# Editing an antibody Fv against ribosomal protein L37E

The target was ribosomal protein L37E from Actinomycetes, possibly a single domain of it: MPGWKIGQDIQDLLAYAKAEGAAGYEVHEVRLCQCASCGGRVFGLHGDPEENTAKRLCRGCGREHFIADSGDYWDDSKAGIMVCECDGDSDEEDFELAVAFSLYEGGDGIRALAVSSRCVACGRLGYWDDWMVRSGDLHLLDLA

The starting Fv, numbered sequentially along each chain: VH: QVQLQESGPGLVKPSQTLSLTCSFSGFSLSTSGVQVGWIRQPSGKGLEWLAYINYEDEKSYNPSLKSRLTISKDTSKNQVSLKITSVTAADTAVYFCARVRVRKFDYWGQGTLVTVSS VL: DIQMTQSTSSLSASVGDRVTITCRASQRIDGEVAWYQQKPGKAVKLLIYYATLLHSGVPSRFSGSGSGTDYTLTISSLQQEDFATYFCQQYNSEPLTFGQGTKLEIK

In silico complex, binder last:
């Protein structure tokens, strides 16, 4: 039987994010996503894998946040919604999220990132998308 | 459709071992992230978690009862069993089995009453 | 161990009422709370998990809220089938523990 990796908590998500890499590169930093407005940790995840964009929607207060550089490339008409099928249950749309970052040598900028998720209904760990950032300013570490 | 059903002896004498079986359908323990567990409710009282078990035979027990509890599975029969040793009147309760995902109980059986009486 | 306290053991209400049931944890549980509905002779039903999220098939008149240690279940317009006992459960840490229940009765 094929099995997904299951995380019981946020620490399992963070370990998963570190282990999976960022666009094939070594992970140097991992950030747990947390809503700046309400401190919530549960999100809907929207994005377009073709444009390499991701936006989180806080389930506690409804605030939206573009992950890293996603706002510069965002197109609502192309964005989809991440779902977890939870192995035969209804589609679930609520996740804890983490962003893994790979830095360039010397630590002066971000090379790549990956967005990882944990379904809060069933615990399934997932790898949403990854991309090479265009303007890899280190402030993007704060925009997970 | 997920369904669980408890079966048990109805009546058990003090000091004996209480044995319960949960039969379930609509899912398998081999489903990733799934466990099956037991909860009990004495008459007119609250709910008490007892134990759960997953496909890999990893088990969690309520520490207050751990010395008397044994949970086991038969994956091919879609069954999970619970034994409670050295029962007393305090073990009289309705016993539920439930499917567990991330430490919460998303589907329950209807419960079976077990009375401990001389 | 985390204690879950439902300060109200019984509540009377009429069809159409808005009802709020509260639950308090003895320490922070970071939204890891579930709400259940129990009726005599019926399987217990999961209503809400992670404080605010509706389980599959649960009517939208049910909602959950709260943070930290204080959590609520709200039924926005009470229906005949909603008269039951409701309890919360934390799953932040083991042992998994439940509130003692709030019985919702017909006025």
């Amino acid at each position: 039987m094929p099995g997904w990796k299951i995380g019981q908590d946020i620490q399992d998500l963070l370990a998963y994010a570190k282990a999976e890499g960022a666009a094939g590169y070594e992970v140097h930093e991992v950030r747990l996503c947390q809503c700046a407005s309400c401190g919530g940790r549960v999100f809907g995840l929207h994005g377009d894998p073709e444009e390499n964009t991701a936006k989180r929607l806080c389930r506690g207060c409804g605030r939206e946040h573009f992950i890293a550089d996603s706002g510069d490339y965002w197109d609502d008409s192309k964005a989809g919604i991440m779902v977890c099928e939870c192995d035969g249950d209804s589609d679930e749309e609520d996740f804890e999220l983490a962003v893994a970052f790979s830095l360039y040598e010397g630590g002066d900028g971000i090379r790549a990132l990956a967005v990882s998720s944990r379904c809060v209904a069933c615990g399934r760990l997932g790898y949403w998308d990854d991309w090479m950032v265009r303007s890899g300013d280190l402030h993007l570490l704060d925009l997970a | 459709q997920v369904q669980l059903q408890e079966s048990g002896p109805g009546l058990v004498k003090p000091s004996q071992t209480l044995s319960l079986t949960c039969s379930f359908s609509g899912f398998s323990l081999s489903t990733s992230g799934v466990q099956v567990g037991w909860i009990r409710q004495p008459s007119g009282k609250g709910l008490e978690w007892l134990a759960y078990i997953n496909y890999e035979d990893e088990k969690s027990y309520n520490p207050s009862l751990k010395s008397r509890l044994t949970i086991s599975k038969d994956t091919s029969k879609n069954q999970v069993s619970l034994k409670i040793t050295s029962v007393t009147a305090a073990d009289t309760a309705v016993y539920f089995c439930a499917r567990v995902r991330v430490r919460k109980f998303d589907y329950w059986g209807q419960g079976t009453l077990v009375t401990v009486s001389s | 161990d985390i204690q879950m306290t439902q300060s109200t053991s019984s509540l009377s209400a009429s069809v159409g009422d808005r009802v709020t049931i509260t639950c308090r944890a003895s320490q922070r549980i970071d939204g890891e709370v579930a709400w259940y509905q129990q009726k005599p002779g019926k399987a217990v039903k999961l209503l809400i998990y992670y404080a605010t999220l509706l389980h599959s098939g649960v009517p939208s008149r049910f909602s959950g809220s709260g943070s930290g240690t204080d959590y609520t279940l709200t039924i926005s317009s009470l229906q005949q089938e909603d008269f039951a006992t409701y309890f919360c459960q934390q799953y932040n840490s083991e042992p998994l523990t439940f509130g003692q229940g709030t019985k919702l009765e017909i006025k």

All structures and binding effects described here were predicted by computation, and none was measured.

## Design 1: VH p.Val102Ala

VH Val102, which lay against target Cys122 from CDR-H3, was shortened to alanine. The design was predicted to bind more weakly, and the starting Fv remained the current lead. No reliable binding pose emerged, so a loss of nonpolar contact was only a possible explanation.

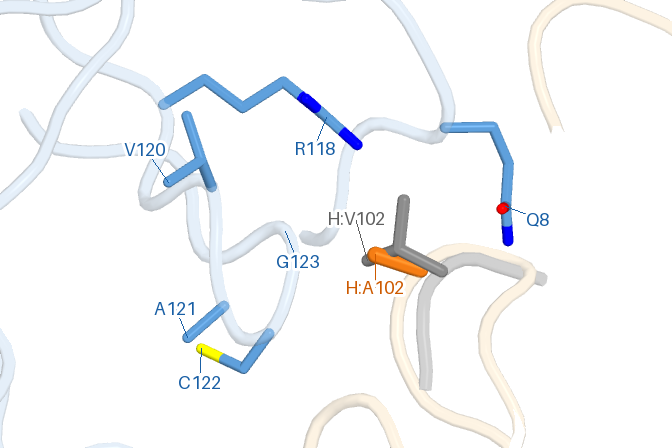
VH p.Val102Ala near target Gln8 and Cys122, with the old side chain gray, the new one orange and target residues blue. In every panel, a dashed line is a polar contact in that particular model; the text follows the consensus of the predictions, so the two can differ.

## Design 2: VH p.Ser32Pro and p.Val102Ala

The same alanine was paired with proline in place of VH Ser32, a CDR-H1 residue hydrogen-bonded to the backbone of target Trp4. The predicted effect was negative, and neither edit was kept. The complex was too uncertain to show what proline contributed.

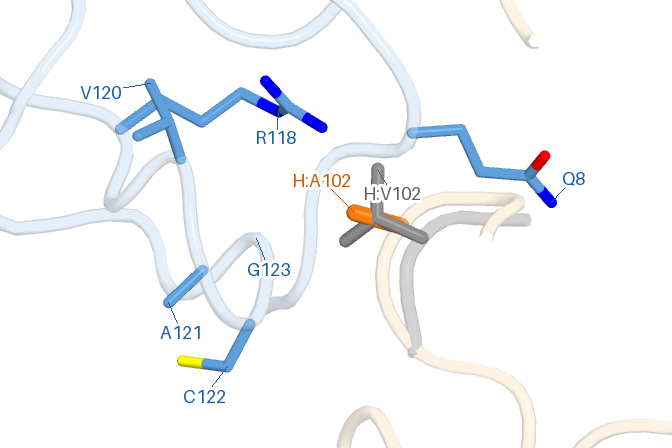
VH p.Val102Ala beside target Val120, Ala121 and Cys122.

## Design 3: VH p.Val102Ala and VL p.Asn92Glu

Alanine again replaced the valine touching target Cys122, while VL Asn92, with no steady target contact, became glutamate. This design was expected to be a weaker binder than the current lead and was set aside. Its contacts could not be assigned with confidence.

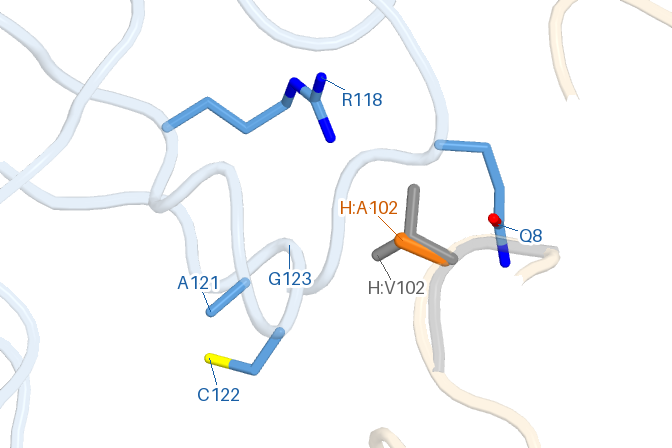
VH p.Val102Ala overlaid on the earlier design's pose, near target Gln8 and Cys122.

## Design 4: VH p.Gly33Val with VL p.Glu32Ala and p.Thr52Ser

VH Gly33 only grazed target Ile6 and Cys122, and neither VL Glu32 nor VL Thr52 made a lasting contact. Replacing all three was predicted to be advantageous, and this design became the current lead.

VH Val33 rested against target Cys86, Asp87 and Cys122, while the new VL residues stayed uninvolved. VH Arg101 traded a hydrogen bond with the target Cys86 backbone for one with target Ser90. Hydrogen bonds from VH Lys104 to target Val120 and from VL Tyr49 to target Glu92 were lost. Filling the space beside glycine plausibly helped, although that edit was not isolated.

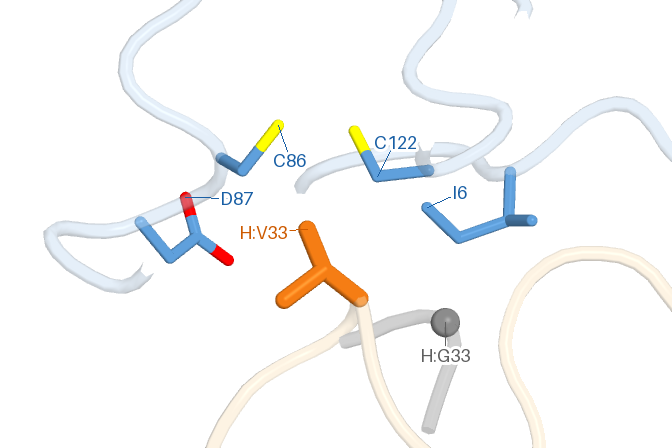
VH p.Gly33Val among target Ile6, Cys86, Asp87 and Cys122.

## Design 5: VH p.Val33Ile and p.Arg103Tyr with VL p.Asn92His

These edits enlarged VH Val33 beside target Cys86, Asp87 and Cys122, replaced VH Arg103 against target Gln8, and changed VL Asn92, now brushing target Asp9. A large predicted loss followed, and the current lead stood. Crowding or the removal of a positive charge might have contributed, but no dependable pose was available to decide.

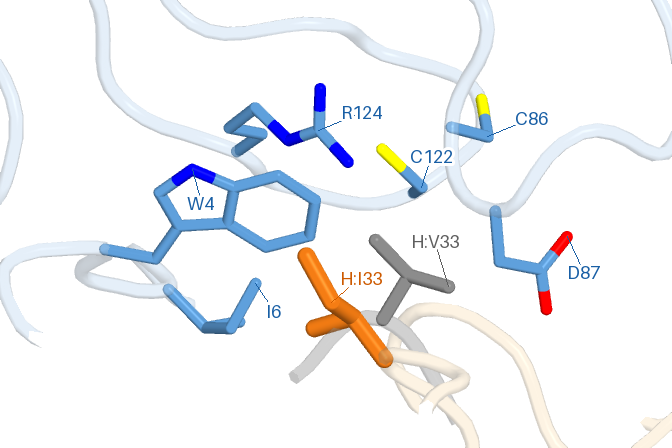
VH p.Val33Ile with target Cys86, Asp87 and Cys122.

## Design 6: VL p.Tyr49Trp and p.Asn92Asp

Framework residue VL Tyr49, lying against target Val120 and Ala121, became tryptophan, and VL Asn92, near target Asp9, became aspartate. The design was predicted to bind far more weakly and was dropped. With its placement unresolved, an oversized ring and repulsion between aspartates both remained conjectures.

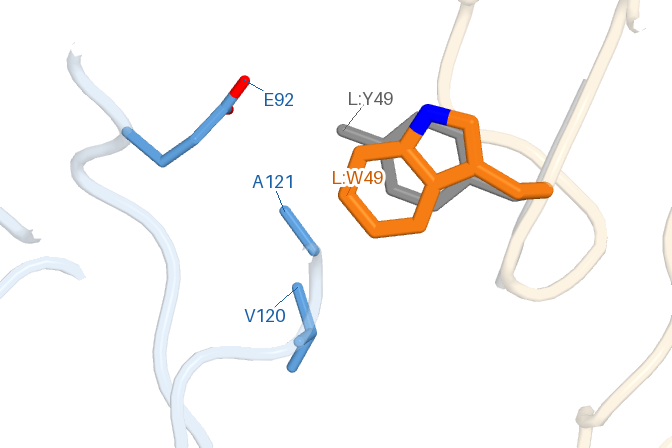
VL p.Tyr49Trp near target Glu92, Val120 and Ala121.

## Design 7: VH p.Ser32Pro

Proline alone replaced VH Ser32, which in the current lead hydrogen-bonded to target Asp87 through both backbone and side chain. This design was predicted to bind more tightly and was carried forward.

VH Pro32 settled against target Ile6, and VH Arg101 lost its bond to target Ser90. Proline offers a nonpolar ring and restricts backbone motion, which may have outweighed the lost hydrogen bonds.

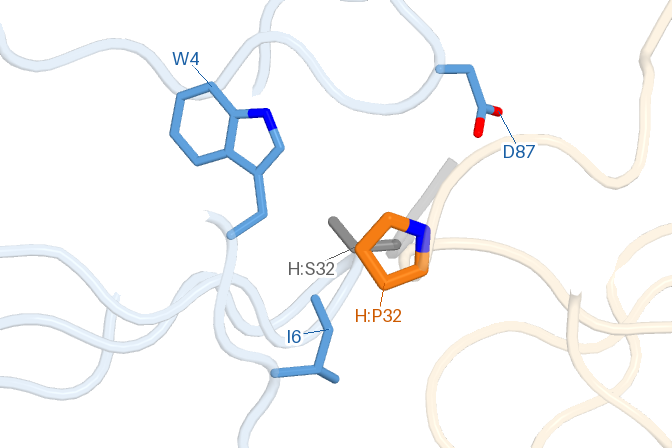
VH p.Ser32Pro beside target Trp4, Ile6 and Asp87.

## Design 8: VH p.Val33Ser and VL p.Ala32Val

VH Val33, in contact with target Asp87 and Cys122, became serine, and VL Ala32, without a steady partner, became valine. The pair brought a predicted gain and entered the current lead.

VH Ser33 still touched target Cys122 and formed backbone and side-chain hydrogen bonds to target Asp87, whereas VL Val32 merely skimmed target Arg41. VH Arg103 gained a salt bridge to target Asp9, and VL Tyr50 reached target Val120. A small hydroxyl group probably suited the nearby carboxylate, though either edit could have contributed.

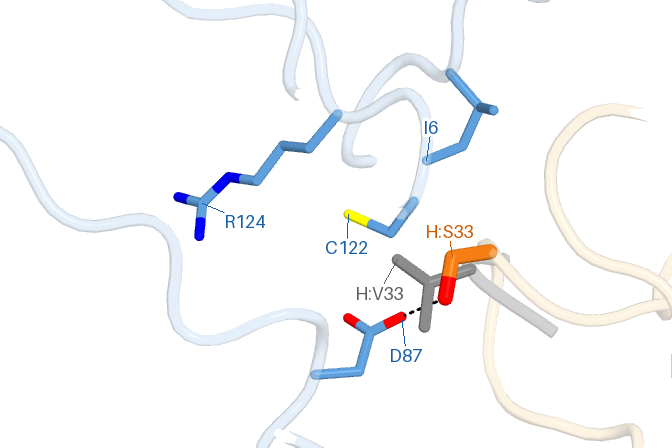
VH p.Val33Ser with target Ile6, Asp87 and Cys122.

## Design 9: VH p.Val102Ala and VL p.Asn92Glu

The edits of design 3 returned, with VH Val102 now touching target Gln8 and Cys122 and VL Asn92 making no steady contact. This time the predicted effect was positive, and both were kept.

VH Ala102 retained only the target Cys122 contact, VL Glu92 found no stable partner, and VH Lys104 regained its hydrogen bond to the target Val120 backbone. The intervening edits may have let CDR-H3 seat better with a smaller residue. Neither edit could be credited separately, but their joint effect evidently depended on the surrounding sequence.

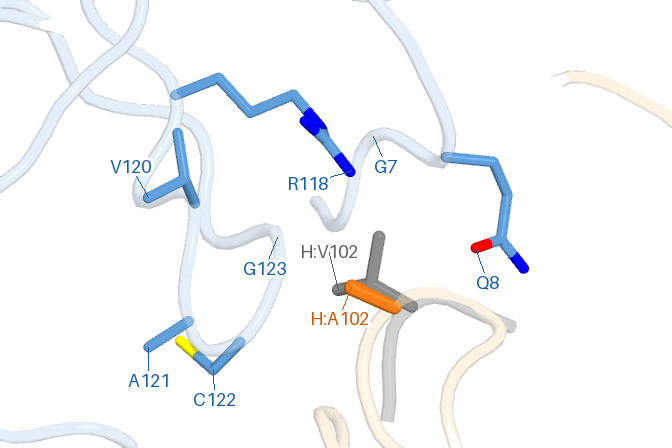
VH p.Val102Ala near target Gln8, Val120 and Cys122.

## Design 10: VH p.Thr31Arg, p.Arg101Trp and p.Ala102Met

Bulkier residues replaced VH Thr31, against target Asp87, and VH Arg101 and Ala102, both against target Cys122. VH Arg101 also formed a salt bridge with target Asp89. The combination was predicted to be severely damaging and was rejected. It yielded no trustworthy pose, leaving the missing salt bridge and added bulk as plausible causes.

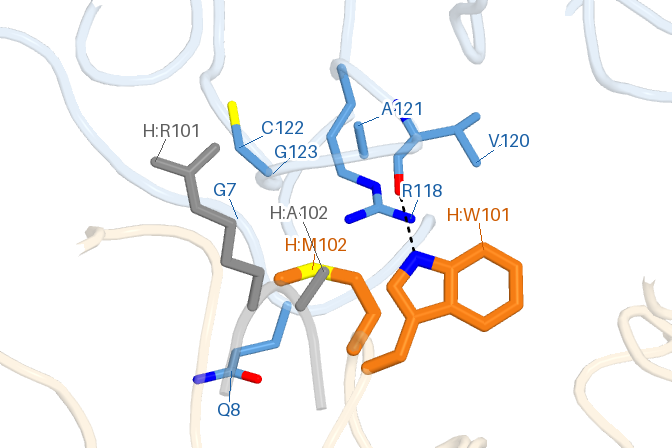
VH p.Ala102Met and p.Arg101Trp with target Gln8, Ala121 and Cys122.

## Design 11: VH p.Pro32Ser and p.Ala102Ile

VH Pro32, against target Ile6, reverted to serine, while VH Ala102, against target Cys122, grew to isoleucine. The result was expected to be a much weaker binder, leaving the current lead unchanged.

VH Ser32 hydrogen-bonded to the target Trp4 backbone, and VH Ile102 touched target Gln8, Cys122 and Gly123. However, VH Thr31 left target Asp87, and VH Ser33 lost its backbone bond to that residue and its contact with target Cys122. The larger side chain may have gained its contacts at the expense of CDR-H1.

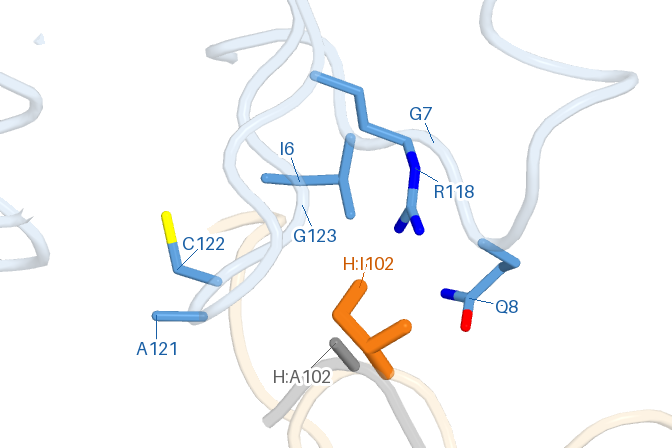
VH p.Ala102Ile among target Gln8, Cys122 and Gly123.

## Design 12: VH p.Tyr52Arg and VL p.Tyr49Leu

Two tyrosines were replaced: VH Tyr52, in marginal contact with target Gln8, and VL Tyr49, against target Val120 and Ala121. The predicted effect was strongly negative, and both edits were discarded. No convincing pose was obtained. Together with design 6, this suggested a preference for tyrosine at VL position 49, although both designs carried a second edit.

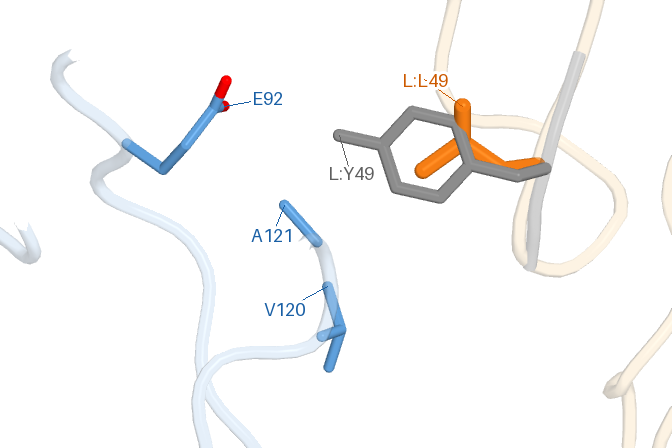
VL p.Tyr49Leu overlaid on the earlier design's pose, beside target Glu92, Val120 and Ala121.

## Design 13: VH p.Arg101Asn

Asparagine replaced VH Arg101, which paired with target Asp89 and touched target Cys122. This single edit caused a large predicted loss and was not retained.

VH Asn101 still touched target Cys122, but the salt bridges to target Asp89 disappeared from both this position and VH Arg99. VH Ser33 also lost its backbone bond to target Asp87 and its target Cys122 contact. A new hydrogen bond from VH Gln35 to target Gln8 did not compensate. Arginine's reach and charge therefore seemed to hold several neighbouring interactions in place.

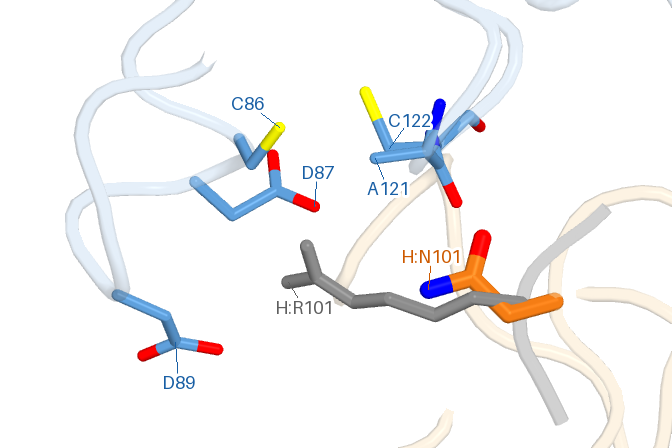
VH p.Arg101Asn near target Asp87, Asp89 and Cys122.

## Design 14: VH p.Thr31Asn with VL p.Val32Ile and p.Glu92Asn

Of the three residues replaced, only VH Thr31 touched the target consistently, at Asp87. The design was predicted to bind more weakly than the current lead, which was retained.

VH Asn31 kept that contact and added a hydrogen bond to target Asp87, but VH Ser33 lost its backbone bond there. The two donors may have competed, although the VL edits could also have mattered.

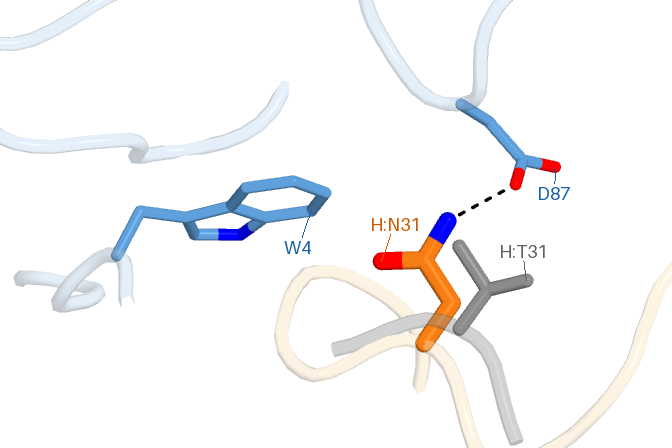
VH p.Thr31Asn beside target Trp4 and Asp87.

## Design 15: VH p.Pro32Ser

VH Pro32, resting on target Ile6, reverted to serine with no accompanying edit. The reversion was predicted to be damaging, so proline stayed. Serine scarcely reached target Ile6, supporting a packing role for the ring. The predicted loss was smaller than in design 11, implying that VH Ile102 had added a penalty there.

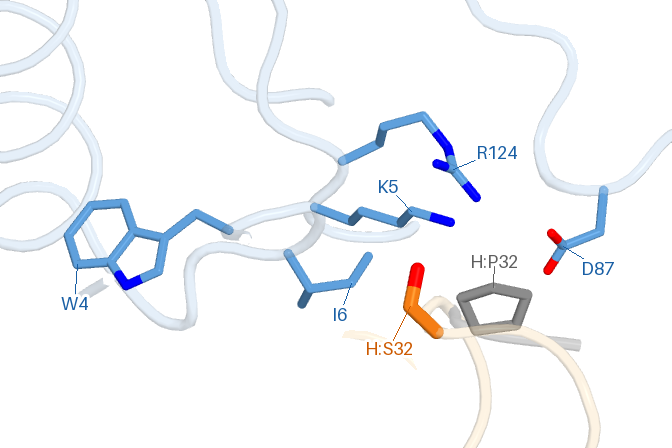
VH p.Pro32Ser with target Trp4, Ile6 and Asp87.

## The resulting Fv and the target's preferences

Design 9 was the best overall and was expected to be a far stronger binder than the starting Fv, with moderate confidence in its modelled interface. It carried VH p.Ser32Pro, p.Gly33Ser and p.Val102Ala, together with VL p.Glu32Val, p.Thr52Ser and p.Asn92Glu.

Its sequence: VH: QVQLQESGPGLVKPSQTLSLTCSFSGFSLSTPSVQVGWIRQPSGKGLEWLAYINYEDEKSYNPSLKSRLTISKDTSKNQVSLKITSVTAADTAVYFCARVRARKFDYWGQGTLVTVSS VL: DIQMTQSTSSLSASVGDRVTITCRASQRIDGVVAWYQQKPGKAVKLLIYYASLLHSGVPSRFSGSGSGTDYTLTISSLQQEDFATYFCQQYESEPLTFGQGTKLEIK

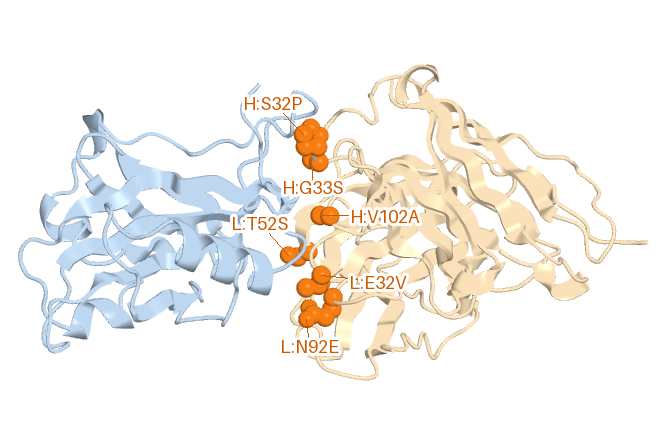
The final complex, with the target pale blue, the binder pale orange and side chains differing from the start as orange spheres.

The predictions favored a positively charged CDR-H3 facing the target's acidic loops. VH Arg99 and Arg101 paired with target Asp89, VH Arg103 paired with target Asp9, and VH Lys104 bonded to the backbone of target Val120 and Ala121. Nearby, they favored compact residues: VH Pro32 on target Ile6, VH Thr31 and Ser33 at target Asp87 and, once the earlier edits were present, VH Ala102 on target Cys122. Single edits supported VH Arg101 and Pro32 most directly.

In VL, the favored design kept Tyr49 against target Val120 and Ala121, Tyr50 against target Val42, Glu96 and Val120, Leu53 against target Asp94, and Asp30 paired with target Arg41. The predictions argued against removing VH Arg101 or Pro32 and, less directly, against placing isoleucine or methionine at VH position 102, replacing VL Tyr49, or adding contacts that cost VH Ser33 its backbone bond to target Asp87.